Q: The target is the mannitol-specific cryptic phosphotransferase enzyme IIA component of Escherichia coli O157:H7: MRLSDYFPESSISVIHSAKDWQEAIDFSMVSLLDKNYISENYIQAIKDSTINNGPYYILAPGVAMPHARPECGALKTGMSLTLLEQGVYFPGNDEPIKLLIGLSAADADSHIGAIQALSELLCEEEILEQLLTASSEKQLADIISRG

The starting design is a 94-residue minibinder: GLEELYDEVQRAFGGPLEDLIRVQREALAFMEEEGSSLSPSERTRFNFIVVSLVDGYFAHAEEYKDDEEKRADLEEARRLARRILEVLEELRRQ

A model of the two together, with the target as the first chain:
Amino acid sequence: MRLSDYFPESSISVIHSAKDWQEAIDFSMVSLLDKNYISENYIQAIKDSTINNGPYYILAPGVAMPHARPECGALKTGMSLTLLEQGVYFPGNDEPIKLLIGLSAADADSHIGAIQALSELLCEEEILEQLLTASSEKQLADIISRG
Amino acid sequence: GLEELYDEVQRAFGGPLEDLIRVQREALAFMEEEGSSLSPSERTRFNFIVVSLVDGYFAHAEEYKDDEEKRADLEEARRLARRILEVLEELRRQ
């Protein structure tokens, strides 16, 4: 399964700013919610986990991968990509987050497969910088389709 | 070396959760010994492994019926979560 196959229609967006980290998570997850990949409880579970455990899903400076466990409301396996032109601070982190990769995985095997697909692309040199400096949804989509 | 351990981690995906956790812990131990010599891309690999380990410990804790074993897994997940924040701070200072 190619990385781009995880992204439903309208799941890649560029947004000017978020009020705070919780709204950034809302923006990151809204397309998955609208397409019934996740429940409202799943979004809340991400926020609760962030408060209780810290933002452990930060992958690199400026880059986060918000997600919760499947039993918290992941109905289908999919991803979203949200670039904030003005970054937002997450609890306990002094660097603003600009790129949010929303992740829903319906079960453990799908979760592992999704993580593997992401890591194969995002660990390549310069890919995160290209994503962080993109200026349009099409540029983001083009980078993702290389995966 | 590091590439061989990373390849072993990739092959452990799709296998038993306990084997994945074990192999990822071995890889992280090796990467921690490398310390500040890791490249930005290697640090991204480190962070993916840590995130996957945190998720793995949360999932493994749900399988246990013994409160002490569950608590041990949750403590390790929290330790790893704090480790990511430290790695990001070290990277920022460079």

How does it sit?

A: Mostly on its third helix. Binder Phe48 lies against a hydrophobic patch including target Leu59, Ile115 and Leu122, while binder Asp55 hydrogen-bonds to target Tyr56, His67 and His111. Helices 1 and 4 add flanking contacts. All structures and binding effects here come from prediction, not measurement.

Q: Would ordering Phe58Leu, Leu85Ile and Leu88Gln together give me a better binder?

A: No, a far worse one is predicted. The original side chains touch target Asn53, Pro55, Ile58 and Ala60. The variant has no reliable placement, so its contacts cannot tell us which edit is responsible.

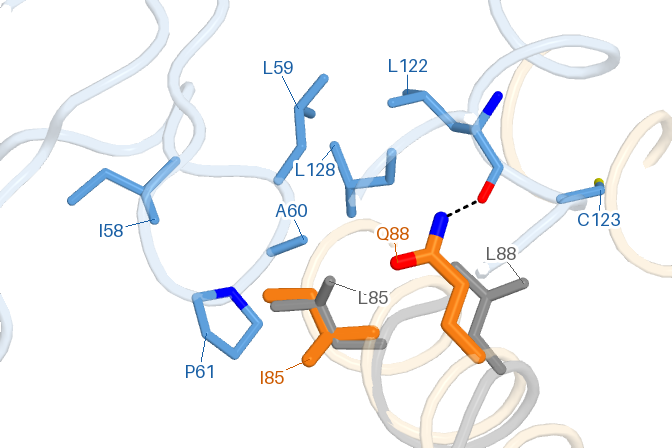
Leu88Gln and Leu85Ile near target Ile58, Leu59 and Ala60, with the old binder overlaid on the new pose, old side chains gray, new ones orange and target residues blue. Throughout, dashed lines are the polar contacts of just the one model drawn; the text follows the consensus of the predictions, so the two can differ.

Q: Does the Asn47His variant hold on more tightly?

A: Seemingly yes, by a large predicted margin, making it the best design so far. This helix 3 position keeps touching target Leu59 but loses its hydrogen bond to that backbone. Elsewhere, binder Phe13 gains target Ala108 and His111, and helix 4 rearranges its contacts. That resettling may help, since the local change alone doesn't explain the gain.

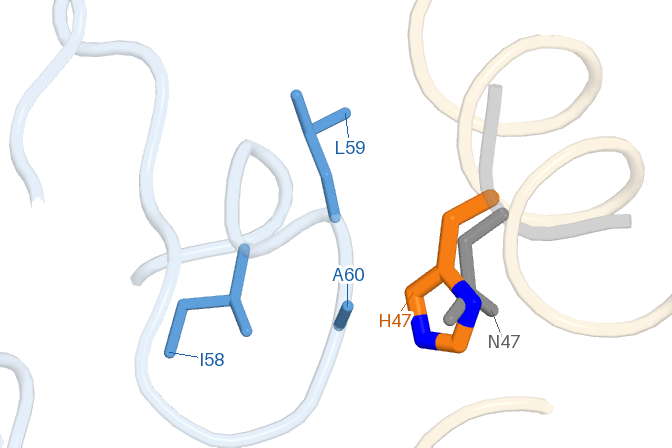
Asn47His beside target Ile58, Leu59 and Ala60.

Q: Would Gln10Met, His47Asn and Arg78Glu strengthen that grip?

A: Yes, predicted binding strengthens, and all three carry forward. On helix 1, Met10 rests against target Ile115, which glutamine only grazed. Binder Asn47 recovers its hydrogen bond, and Glu78 on helix 4, like the arginine, makes no lasting contact. A flexible, nonpolar methionine plausibly suits the isoleucine, though its contribution isn't isolated.

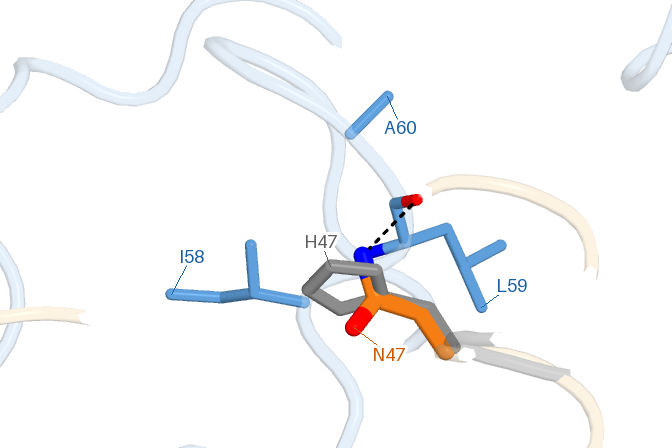
His47Asn beside target Ile58, Leu59 and Ala60.

Q: Do Ser41Lys, Arg45Thr and Glu62Tyr make it a better binder?

A: No, it is predicted to be about the same, so none is kept. Along helix 3, Lys41 gains contact with target Cys123 as Thr45 largely gives it up. Binder Tyr62 still touches target Glu71 and removes a pairing of negative charges, but the set brings no net benefit.

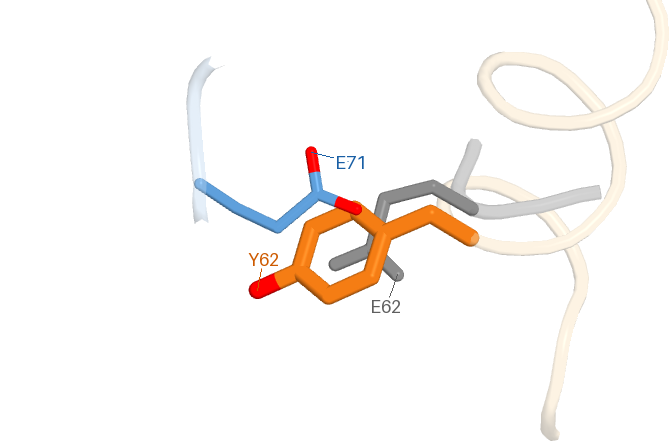
Glu62Tyr next to target Glu71.

Q: Would I get a better binder by ordering Leu85Ile with Leu88Gln?

A: No, the prediction is far worse. Both helix 4 leucines lie against target Tyr56 in the best design so far. Binder Ile85 only skims the target, while Gln88 hydrogen-bonds to the backbone of target Ile58. Binder Tyr6, Met10 and Phe13 also lose contacts, suggesting a disturbance across the interface.

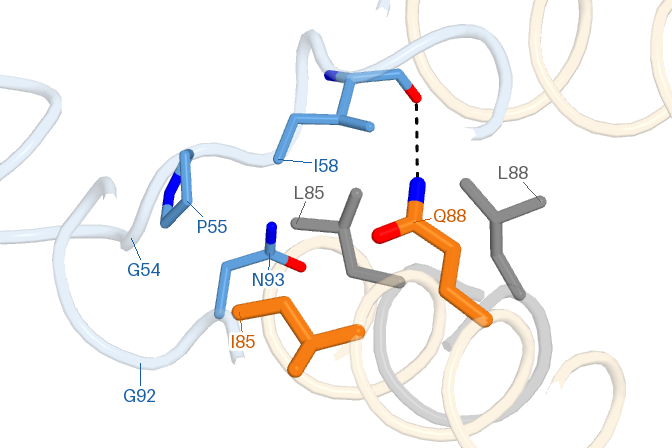
Leu85Ile and Leu88Gln near target Pro55, Ile58 and Gly92, with the old binder overlaid on the new pose.

Q: Does the variant with Ser52Val and Phe58His hold the target more tightly?

A: Seemingly not; its modelled grip stays similar, and it is set aside. On helix 3, Val52 meets target Ile112 and Ile115, a nonpolar surface that serine hardly reached. Binder His58 keeps target Arg69 but loses Tyr56. A gain and a loss may be cancelling.

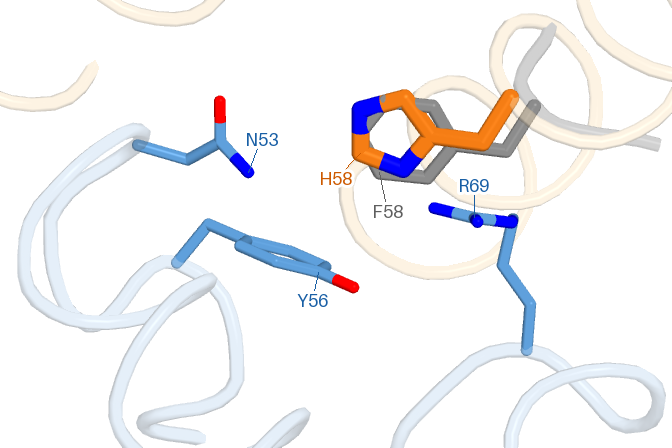
Phe58His among target Asn53, Tyr56 and Arg69.

Q: Would Thr44Val, Phe58Leu and Leu85Ile strengthen binding?

A: No, they greatly weaken the predicted grip, and the pose shifts. Val44 on helix 3 touches target Ser119 as well as Cys123. However, binder Leu58 trades target Arg69 for Asn53, and binder Ile85 leaves target Tyr56. Isoleucine branches closer to the backbone than leucine and may fit poorly here, but no single edit can be blamed.

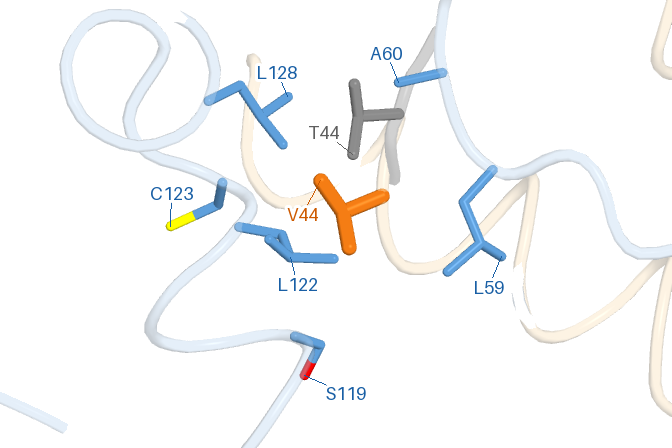
Thr44Val near target Ser119, Leu122 and Cys123.

Q: Do Val51Glu, Asp55Met and Glu62Lys improve the binder?

A: No, it is predicted to be far worse, with no dependable pose. Beforehand, binder Val51 touches target Tyr56 and Tyr57, binder Asp55 bonds to the tyrosine and histidine cluster, and binder Glu62 sits by target Glu71. Burying a charge against aromatic rings and removing hydrogen-bond acceptors could both be costly.

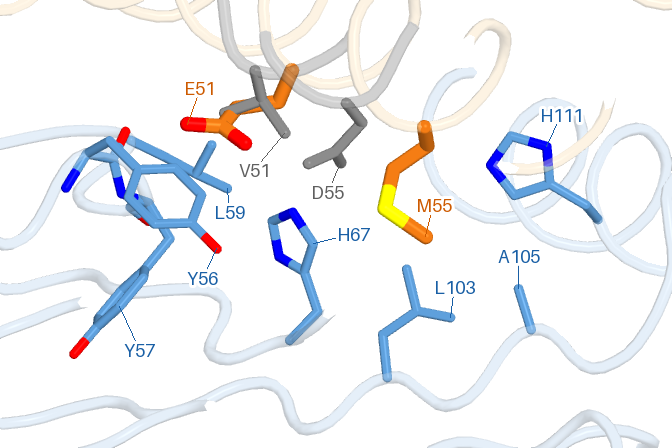
Val51Glu and Asp55Met near target Tyr56, Tyr57, His67 and His111.

Q: Would ordering Leu88Gln alone give me something better?

A: No, a far worse binder is expected. The side chain leaves target Tyr56 to hydrogen-bond with the backbone of target Ile58. Meanwhile binder Met10 loses target Ile115, and binder Phe13 loses target Ala108 and His111. The new bond apparently cannot repay the lost packing.

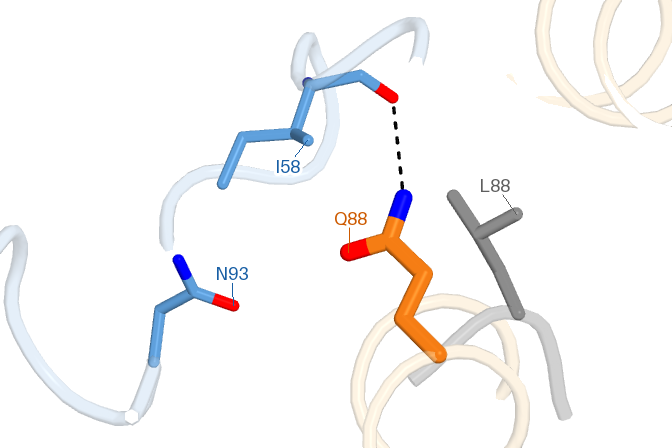
Leu88Gln near target Ile58 and Asn93, with the old binder overlaid on the new pose.

Q: Does pairing Glu3Arg with Leu88Gln give a tighter hold?

A: Seemingly not; the computed grip is far looser than in the best design so far. Position 3, on helix 1, has no stable target contact with either charge. Binder Gln88 again turns to target Ile58, and binder Tyr6, Met10 and Phe13 lose contacts.

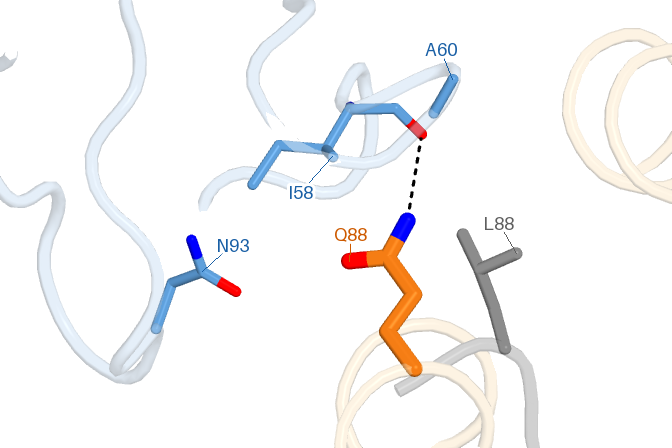
Leu88Gln near target Ile58, Ala60 and Asn93, with the old binder overlaid on the new pose.

Q: Would Ser52Val with Leu88Gln strengthen the grip?

A: Yes, predicted binding strengthens slightly, and this becomes the best design so far. Binder Val52 again fits against target Ile112 and Ile115. This time binder Gln88 stays on target Tyr56 and hydrogen-bonds to its backbone. Only the valine separates this variant from Leu88Gln alone, so it may steady a pose in which glutamine can bond without sacrificing the helix 1 packing.

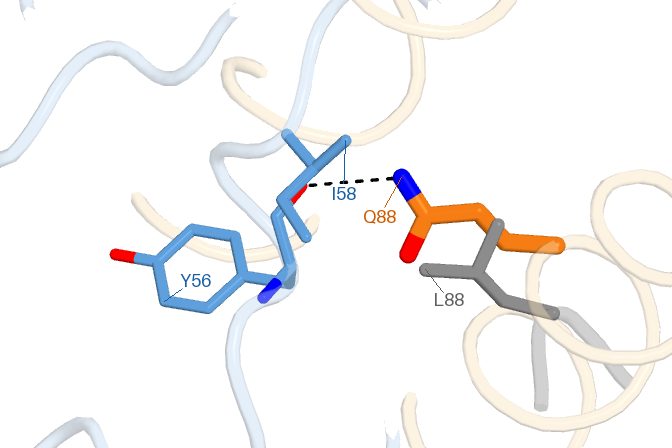
Leu88Gln beside target Tyr56 and Ile58.

Q: Do Phe13Tyr, Arg45Leu and Val51Ile make that a better binder?

A: No, the prediction is essentially unchanged, and they are dropped. Tyr13, in a binder loop, keeps target Ala108, His111 and Ile112, and binder Leu45 keeps target Cys123. The larger Ile51 adds target Leu59, but binder Val52 and Gln88 each lose some packing, perhaps offsetting it.

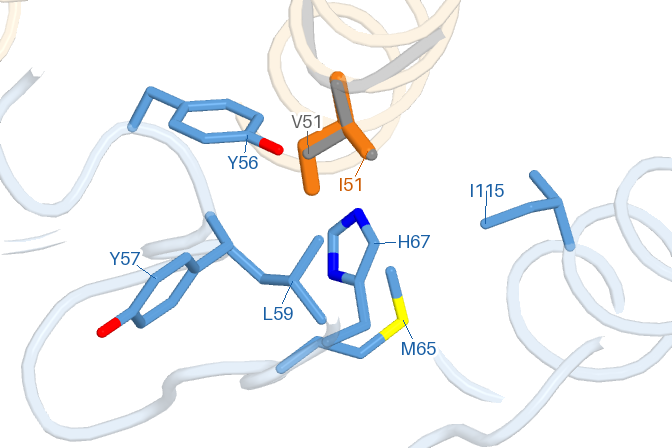
Val51Ile among target Tyr56, Tyr57, Leu59 and Met65.

Q: Would ordering Val54Ile get me a better binder?

A: No, an equivalent one is predicted, so valine stays. Either side chain on helix 3 rests against target Tyr56, and the extra carbon finds no new partner.

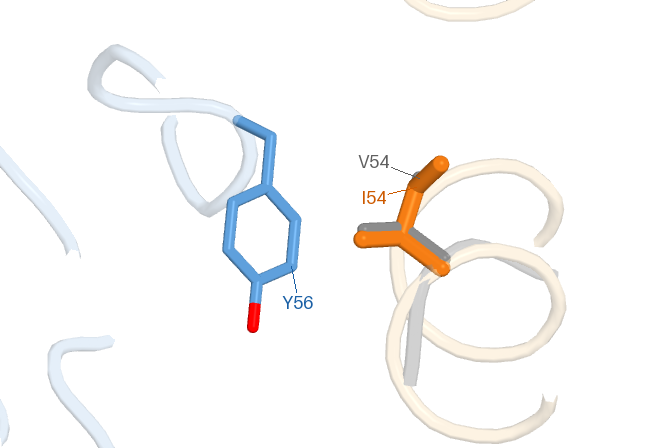
Val54Ile against target Tyr56.

Q: Does the variant with Tyr6His and Asn47Val hold on more tightly?

A: Seemingly not; its modelled grip loosens. Binder Tyr6 hydrogen-bonds to target Ser119, whereas the shorter histidine only brushes target Gln116. Binder Val47 still touches target Leu59, but its side chain cannot bond to that backbone. Histidine at 47 fared well without that bond, so its loss alone is a doubtful explanation.

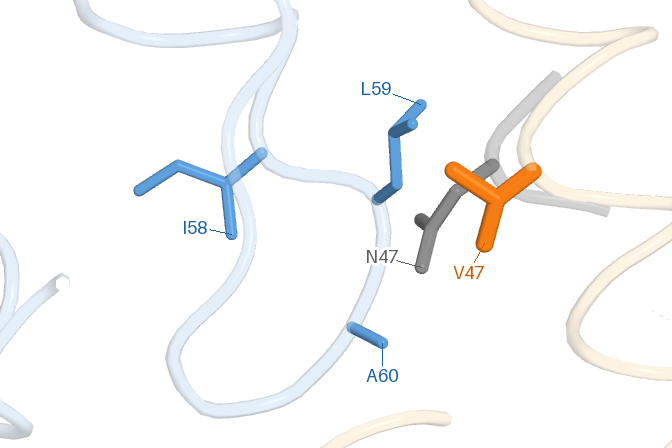
Asn47Val beside target Ile58, Leu59 and Ala60.

Q: Would Ser41Val, Thr44Ile and Asp55Tyr strengthen binding?

A: No, they weaken the predicted grip. Binder Val41 gains target Cys123, and binder Ile44 adds target Ala60 and Leu128. The bulky Tyr55 touches more of the target but forfeits aspartate's hydrogen bonds, while binder Tyr6 and Met10 lose contacts. Added packing seems a poor substitute for those interactions.

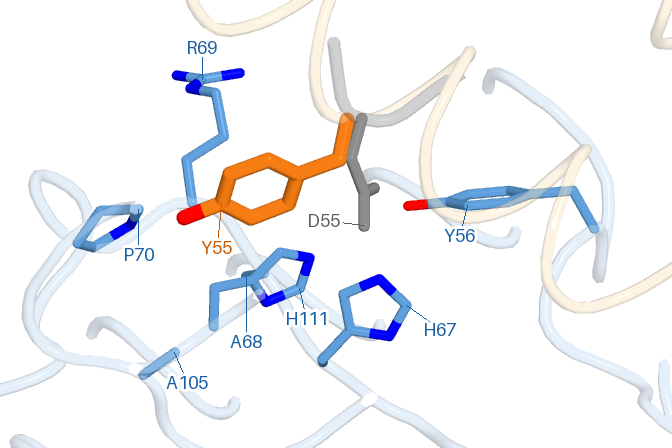
Asp55Tyr among target Tyr56, His67, Arg69 and His111.

Q: Which design comes out best overall?

A: The one carrying Gln10Met, Ser52Val, Arg78Glu and Leu88Gln, predicted to bind far better than the start and with a confidently modelled interface: GLEELYDEVMRAFGGPLEDLIRVQREALAFMEEEGSSLSPSERTRFNFIVVVLVDGYFAHAEEYKDDEEKRADLEEAERLARRILEVQEELRRQ

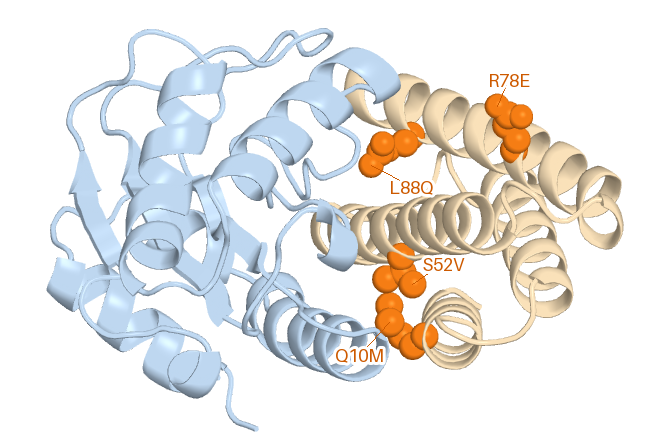
The whole final complex, with the target pale blue, the binder pale orange and side chains that differ from the start as orange spheres.

Q: So what does this target want from a binder?

A: The predictions favor nonpolar side chains against the target helix bearing Ile112 and Ile115, supplied by binder Met10, Phe13, Phe48 and Val52. They also favor surrounding target Tyr56 with binder Val51, Val54, Phe58 and Leu85. Polar groups fit where they have partners: binder Asp55 with target Tyr56, His67 and His111, and binder Tyr6 with target Ser119. Binder position 47 accepts asparagine or histidine, while glutamine at 88 is favored only alongside Val52.

They disfavor variants that replace Asp55 or Tyr6, put a charge at 51 or carry Ile85, although each of those edits comes with others. Extra contacts near target Cys123 bring no evident predicted gain.